The target is a bacterial TfoX N-terminal domain-containing protein.

Target sequence: MPWKKASPSLIELLEKTVVKYPCDRRFMFGSPTFFINNNMFAGVHQDTVILRLSEADRQRIYARYPDVKPFTPMAGRPMKEYAALPENIVKNAAVFGEWLGRSFDFTRSLPPKKSGRKK

Starting nanobody sequence: QVQLVESGGGMVQPGGSLRLSCAASGFTFSKHPMSWVRRAPGKGPEWVSTIGSDGSSSSYADSVKGRFTISRDNAKNTLYLQMNSLKPEDTALYYCATKTYTDYDMIEHWGQGTQVTVSS

The two are predicted to dock like this:
Amino acid sequence: MPWKKASPSLIELLEKTVVKYPCDRRFMFGSPTFFINNNMFAGVHQDTVILRLSEADRQRIYARYPDVKPFTPMAGRPMKEYAALPENIVKNAAVFGEWLGRSFDFTRSLPPKKSGRKK
Amino acid sequence: QVQLVESGGGMVQPGGSLRLSCAASGFTFSKHPMSWVRRAPGKGPEWVSTIGSDGSSSSYADSVKGRFTISRDNAKNTLYLQMNSLKPEDTALYYCATKTYTDYDMIEHWGQGTQVTVSS
């Protein structure tokens, strides 16, 4: 499948929505990615916004929104803790705001990770 | 153990060209998108370009579009960057980079870098 860069419109929507949450923005290979205590919780992959969610919230979002799928950056190998939200879900400000908030709350509850790997 | 080893840097006059290479090992190269990232003196890292796993699609930072061409040879596990029309602002340490994934992390891997110096 052809690789595609992160959608500029989804980047704009995510950045606009995430500003109310105290978090760290980092660029991972040209795309903004958002962290709390060095734990990633949100970013843009091609035409989806990815959100880290609790297992319970993953079950809820998949059941309620059939177009939301587990994030699978490599064929057959999902990042199991992440849901991939397509543009039609992200453009619904009330829905996207709710799920981004759930992602933030879950991820900030996790133990801090060691920062920065160097080679 | 992911290893990325860049080469092909050097000193060149403005308007000149260089071709960078990156030898990759320790992962299935043909299944991973690959990136070039550069770090100019006194500055943070700047993404330059990414190429998809099969080489059919690519993207570039605006600052290098039309001048740089990313490519890969999956049979040789090698990533390339052809840099043309070089400018002094392209002076930087250039890194080959990729990501690997766990259930919850993206892990960045970088090489040691190769120096490109465009003398004015």
């Amino acid at each position: 499948m052809p690789w595609k860069k992160a959608s500029p419109s989804l980047i704009e929507l995510l950045e606009k929505t995430v500003v109310k949450y105290p978090c760290d923005r980092r660029f991972m290979f040209g795309s903004p990615t958002f962290f709390i205590n060095n734990n990633m919780f949100a970013g843009v992959h091609q035409d989806t916004v990815i959100l880290r969610l609790s297992e319970a919230d993953r079950q809820r979002i998949y059941a309620r929104y059939p177009d939301v799928k587990p994030f699978t950056p490599m064929a057959g190998r999902p990042m199991k803790e992440y849901a991939a939200l397509p543009e039609n879900i992200v453009k619904n400000a009330a829905v996207f705001g709710e799920w981004l908030g759930r992602s933030f709350d879950f991820t900030r509850s996790l133990p801090p990770k060691k920062s920065g790997r160097k080679k | 153990q992911v290893q990325l080893v860049e080469s092909g840097g050097g000193m060149v006059q403005p308007g000149g060209s260089l071709r960078l290479s990156c030898a990759a090992s320790g992962f299935t190269f043909s299944k991973h998108p690959m990136s070039w990232v550069r770090r100019a003196p006194g500055k943070g890292p700047e993404w330059v370009s990414t190429i998809g796993s099969d080489g059919s699609s690519s993207s570039y930072a605006d600052s290098v579009k039309g001048r740089f061409t990313i490519s890969r040879d999956n049979a040789k596990n090698t990533l390339y960057l052809q840099m043309n029309s070089l400018k002094p602002e392209d002076t930087a340490l250039y890194y080959c980079a990729t990501k690997t994934y766990t259930d919850y992390d993206m892990i960045e891997h970088w090489g040691q870098g190769t120096q490109v110096t465009v003398s004015s």

Every structure and binding effect described here is inferred by computation rather than observed in an experiment.

Problem. Say what the binder changes S58T and Y104D do to the interaction with the target.

Solution. Nothing notable; the predicted interaction holds, and the starting sequence remains the working design. In CDR3, Tyr104 lies against target Arg52 and Glu81. Asp104 adds salt bridges to target Arg52 and Lys113, but its negative charge sits near Glu81, which may offset the gain. Binder position 58, in CDR2, only grazes target Trp3 with either side chain.

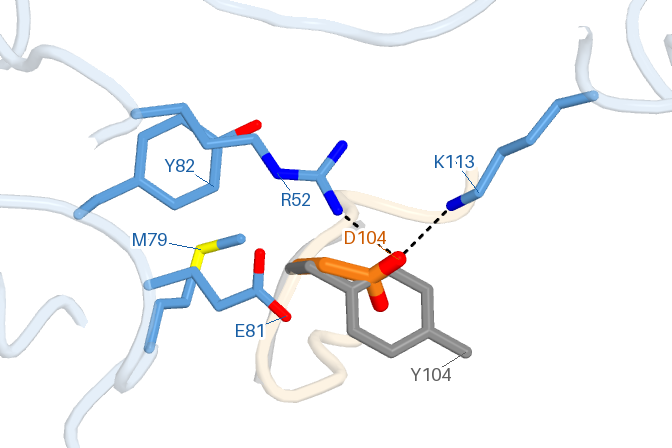
Y104D beside target Arg52, Glu81 and Lys113, with the old side chain gray, the new one orange and target residues blue. Throughout, dashed lines are the polar contacts of just the one model drawn; a bond that most other predictions lack is treated as absent in the text.

Problem. Could K99L and Y104S give the binder a tighter hold on the target?

Solution. Yes, a tighter hold is predicted, and both changes enter the working design. In CDR3, Leu99 meets target Phe29 as lysine did, plausibly suiting the ring better because it is uncharged and hydrophobic. Binder Ser104 gives up target Arg52 but retains the Glu81 contact and backbone hydrogen bond to Tyr82. Binder Glu108 also gains a salt bridge to target Arg117. Neither change can be credited alone.

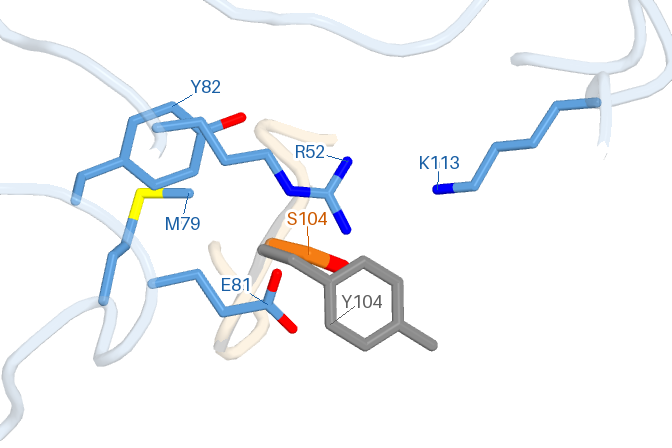
Y104S beside target Arg52, Glu81 and Tyr82.

Problem. Is D103I with D105N an upgrade over the working design for binding?

Solution. No, it is a large predicted downgrade. Binder Ile103 preserves the backbone hydrogen bonds to target Lys80 and Glu81, while Asn105 trades a salt bridge with target Lys113 for a hydrogen bond. Removing negative charges from CDR3 near these lysines is a likely cost.

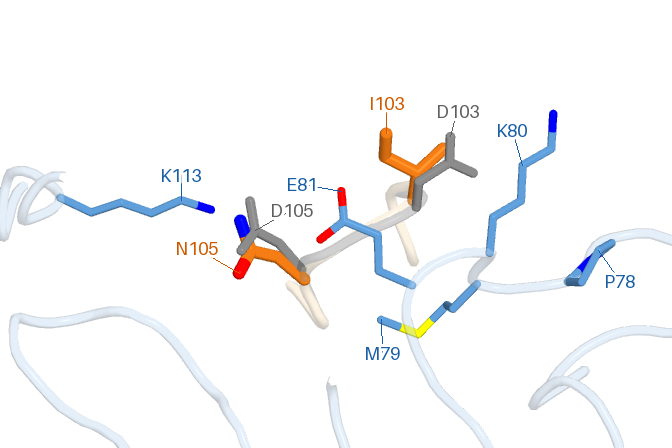
D103I and D105N with target Lys80, Glu81 and Lys113.

Problem. What happens to affinity when T50Y and M106T are introduced into the binder?

Solution. Predicted affinity falls sharply. The complex cannot be placed reliably, so the new contacts are unknown. Beforehand, binder Thr50 rests against target Trp3, and binder Met106 nestles among target Met28, Met40, Phe71 and Met79. A short, polar threonine may fill that hydrophobic pocket poorly, and tyrosine may crowd Trp3.

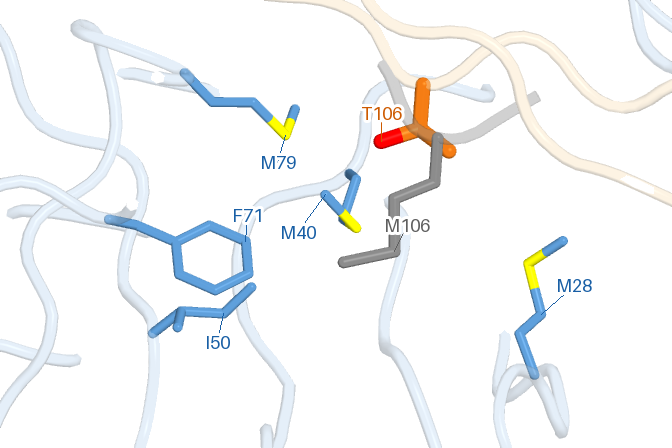
M106T with target Met28, Met40, Phe71 and Met79.

Problem. Say what G52L and S104R do to the interaction.

Solution. They greatly loosen the modelled interaction. Binder Arg104 brings a positive charge close to target Arg52, suggesting repulsion. In CDR2, Leu52 presses against target Pro2 and Trp3, where glycine made little contact, but binder Ser53 and Ser57 lose their hydrogen bonds to the target backbone. The added bulk may displace that loop.

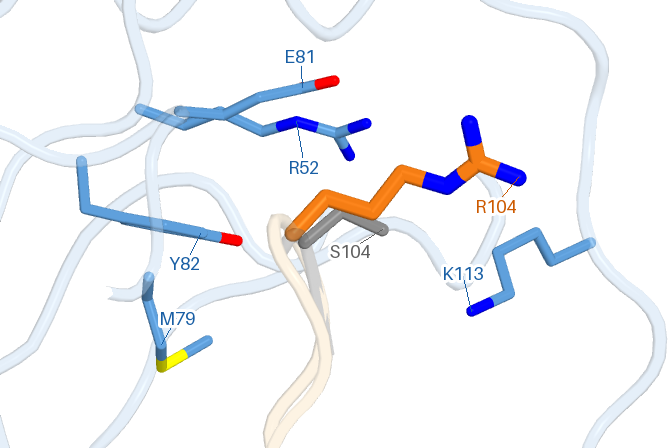
S104R near target Arg52, Glu81 and Lys113.

Problem. Could S35I and D103W tighten the binder's hold?

Solution. No, the predicted hold is far looser. In CDR1, Ile35 still touches target Phe29, but binder Trp47 loses target Phe29 and Gly30, perhaps through crowding. Binder Trp103 lies against target Lys80 and Glu81, yet lacks aspartate's charge and its backbone hydrogen bond to Glu81. Either change could be responsible.

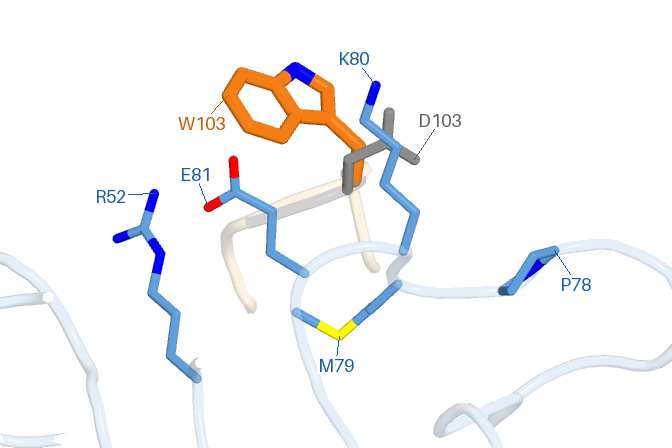
D103W beside target Met79, Lys80 and Glu81.

Problem. Is the design with T102D and S104G an upgrade for binding?

Solution. No, it is a steep computed downgrade. Binder position 102 is peripheral before and after. Gly104 loses serine's contact with target Glu81 and the backbone hydrogen bond to Tyr82, while binder Asp103 detaches from target Lys80 and Glu81. Glycine's flexibility may unsettle this stretch of CDR3, and a new salt bridge from binder Asp105 to target Arg52 does not rescue it.

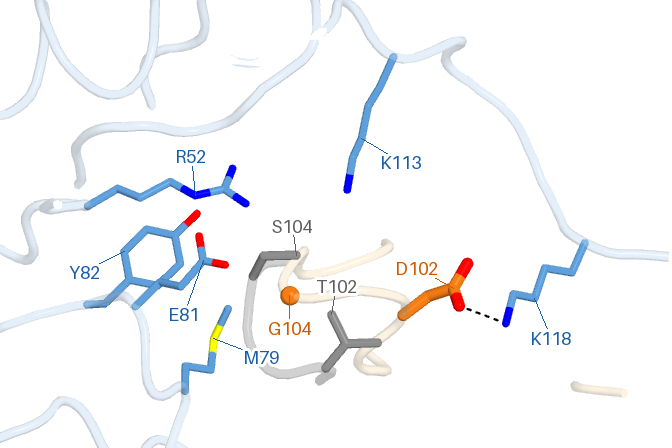
S104G and T102D with target Arg52, Glu81, Tyr82 and Lys113.

Problem. What happens to affinity with S53V and E108W?

Solution. Affinity is predicted to fall a long way. Binder Val53 lacks serine's hydroxyl and loses the hydrogen bond to the backbone of target Met1. Binder Trp108 stays against target Met28 and Phe29 but cannot form the Arg117 salt bridge. Binder Met106 also loses target Met28, so the large ring may disturb nearby packing.

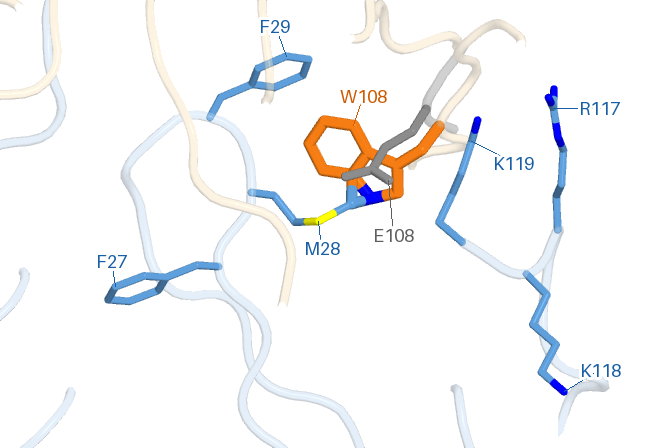
E108W with target Met28, Phe29 and Arg117.

Problem. Say what S58Y and D103E do to the interaction.

Solution. The predicted interaction is about the same, so the working design stands. Binder Tyr58 remains at the fringe of target Trp3, and Glu103 conserves both the negative charge and the backbone bonds to target Lys80 and Glu81. Binder Ser53 loses its bond to target Met1 and binder Glu108 its bridge to target Arg117, suggesting that neither link is essential.

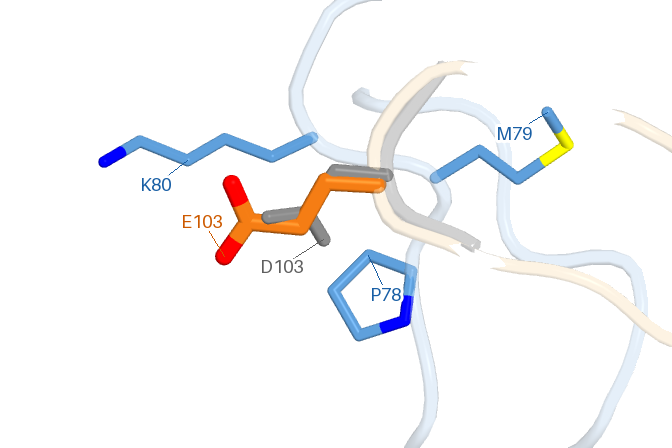
D103E beside target Pro78, Met79 and Lys80.

Problem. Could S57L and L99K give the binder a tighter hold?

Solution. No, a much looser hold is expected. Binder Leu57 forfeits serine's hydrogen bond to the backbone of target Trp3. Binder Lys99 returns a charge to the neighbourhood of target Phe29, and binder Met106 loses target Phe71 and Met79. This fits a preference for leucine over lysine at 99, without isolating it.

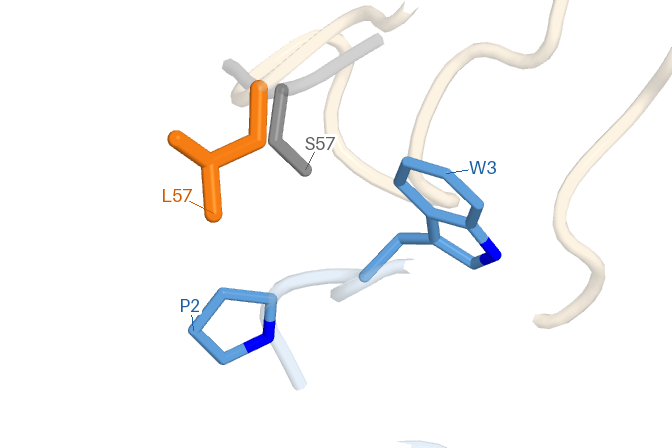
S57L beside target Pro2 and Trp3.

Problem. Is L99F with D105A an upgrade over the working design?

Solution. No, it is a major downgrade in predicted binding. Binder Phe99 reaches target Met28 as well as Phe29, but Ala105 abandons the salt bridge to target Lys113. Binder Met106 and Glu108 also lose target Phe71 and Arg117, respectively. As with D105N, the missing charge is a suspect, although the rigid ring may contribute.

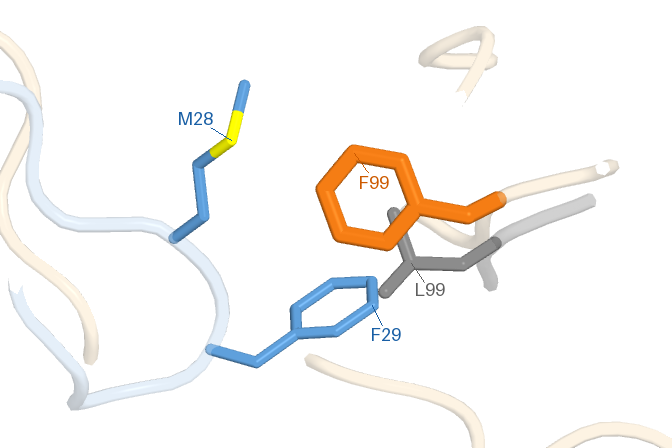
L99F beside target Met28 and Phe29.

Problem. What happens to affinity when L99M and S104E are introduced?

Solution. Computed affinity holds steady, and neither change is kept. Binder Met99 offers a flexible hydrophobic chain to target Met28 and Phe29. Binder Glu104 gains a salt bridge to target Lys113 but approaches the like-charged Glu81, as aspartate did. Binder Ser35 loses target Phe29, and binder Glu108 loses target Arg117. Gains and losses may cancel.

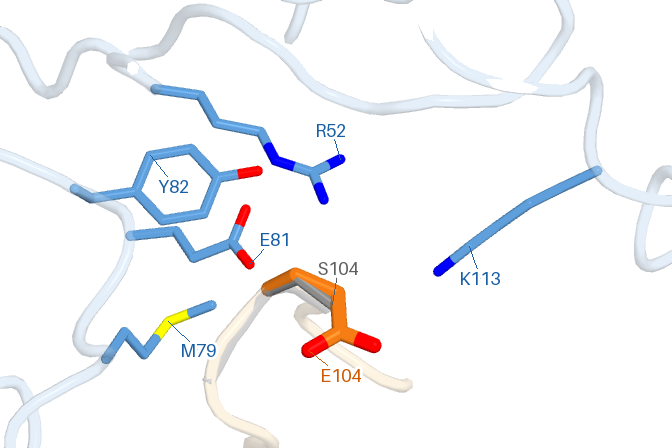
S104E with target Arg52, Glu81 and Lys113.

Problem. Say what H32I and Y101M do to the interaction.

Solution. They loosen the predicted interaction severely. Binder His32, in CDR1, and Tyr101, in CDR3, both lean on target Met74. Ile32 scarcely reaches it, and Met101 retains only target Pro73 and Met79. Flat rings often pair well with methionine, so uncovering Met74 is a reasonable explanation.

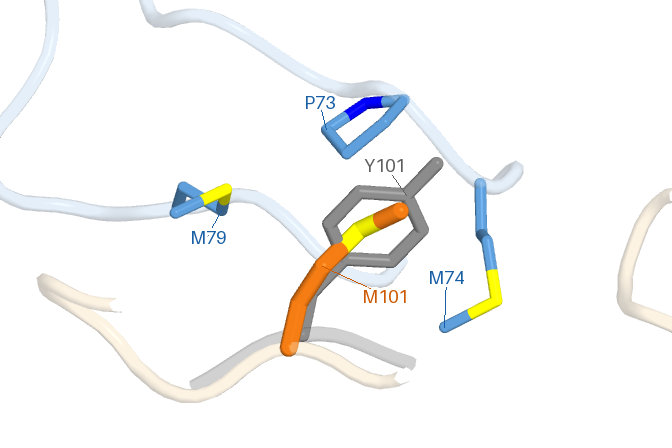
Y101M with target Pro73, Met74 and Met79.

Problem. Could Y101F and E108A strengthen the hold on the target?

Solution. No, the modelled hold is looser. Binder Phe101 preserves tyrosine's contacts with target Pro73, Met74 and Met79, whereas Ala108 no longer reaches target Met28, Phe29 or Arg117. The contacts point toward the shortened side chain at 108, though a role for tyrosine's hydroxyl cannot be excluded.

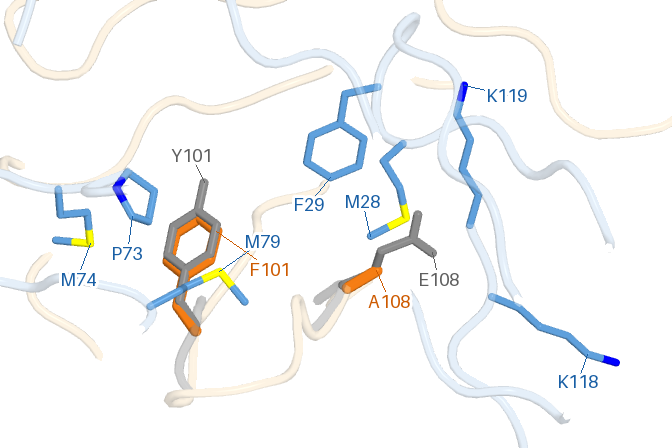
Y101F and E108A with target Met28, Phe29, Pro73, Met74 and Met79.

Problem. Is the design with S59H and E108F an upgrade for binding?

Solution. No, a large downgrade is predicted. In CDR2, His59 keeps target Trp3 but loses serine's contact with Lys5. Binder Phe108 touches target Met28 and Phe29 without the Arg117 salt bridge. Other designs shed that bridge with little effect, so the contacts do not fully explain this drop.

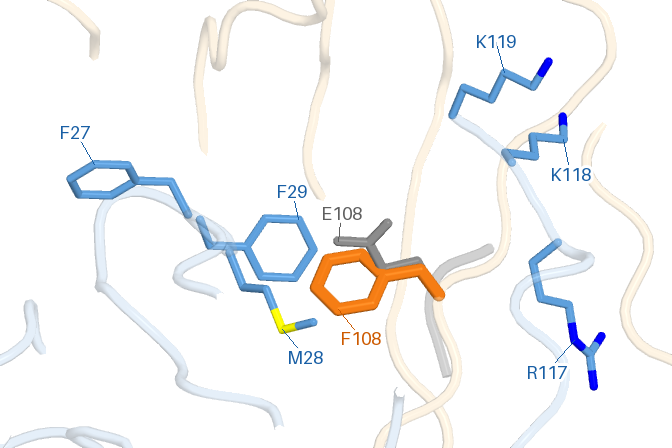
E108F beside target Met28, Phe29 and Arg117.

Problem. What happens to affinity with S53F and A97F?

Solution. Predicted affinity falls. Binder Phe53 gives up the hydrogen bond to target Met1 and merely brushes that residue. At the base of CDR3, Phe97 contacts target Phe29 as alanine does, gaining no new partner for its bulk. Crowding is possible, but the contacts leave the cause unclear.

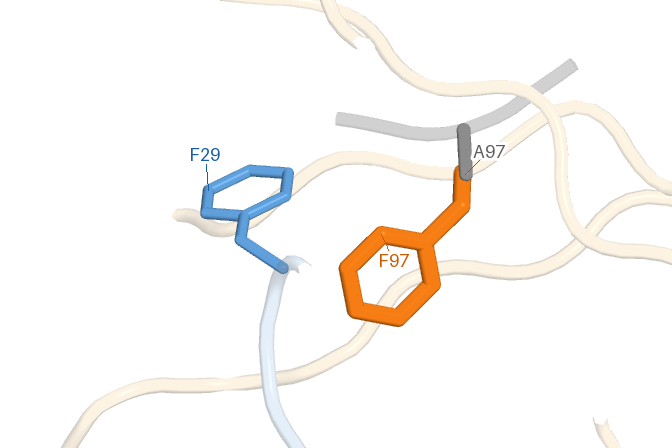
A97F beside target Phe29.

Problem. Say what T50I and D54T do to the interaction.

Solution. They tighten the predicted interaction, and both join the working design. In CDR2, Ile50 extends threonine's contact with target Trp3 to include Phe29. Binder Pro33 also gains target Phe29, binder Trp47 gains target Phe27, and binder Glu108 hydrogen-bonds to the Phe29 backbone, although binder Ser59 leaves Trp3. Position 54 only skims the start of the target chain before and after. Better hydrophobic packing by isoleucine is the likelier explanation, but neither change is tested alone.

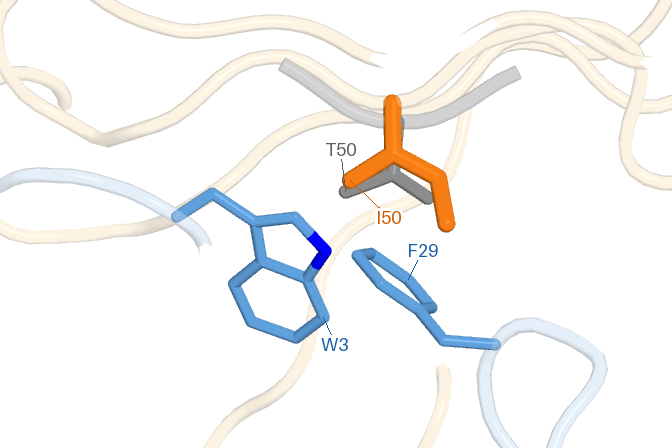
T50I with target Trp3 and Phe29.

The best design overall carries T50I, D54T, K99L and Y104S. It is predicted to bind far better than the starting nanobody, and its interface is modelled with confidence.

Final sequence: QVQLVESGGGMVQPGGSLRLSCAASGFTFSKHPMSWVRRAPGKGPEWVSIIGSTGSSSSYADSVKGRFTISRDNAKNTLYLQMNSLKPEDTALYYCATLTYTDSDMIEHWGQGTQVTVSS

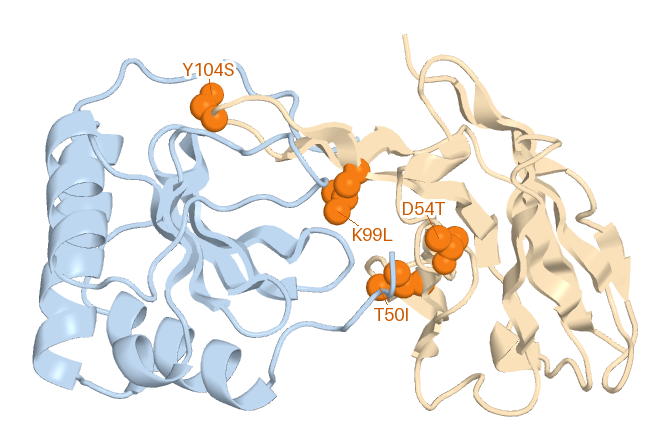
The whole final complex, with the target pale blue, the binder pale orange and the side chains that differ from the start as orange spheres.

The predictions favor a binder that covers the target's aromatic residues and methionines with well-fitted hydrophobic side chains. Because the changes come in pairs, preferences at single positions remain inferences. Around target Trp3 and Phe29, the favored binder residues are Ile50 and Leu99, supported by Pro33 and Trp47. Binder Met106 fills the pocket at target Met28, Met40 and Phe71, while rings at binder positions 32 and 101 cover target Met74.

The favored polar contacts come from an acidic binder residue at 103, pairing its backbone with target Lys80 and Glu81, and from binder Asp105 facing target Lys113. Serine at binder position 104 maintains the backbone bond to target Tyr82, and acidic residues appear tolerated there. Binder Ser57 and Glu108 supply hydrogen bonds to the target backbone at Trp3 and Phe29.

The predictions disfavor designs with arginine or glycine at binder position 104, uncharged residues at 103, 105 or 108, or threonine at 106. They also disfavor designs that put aromatic rings at 50, 97 or 99, or larger hydrophobic side chains in place of the small residues at 35, 52, 53 and 57.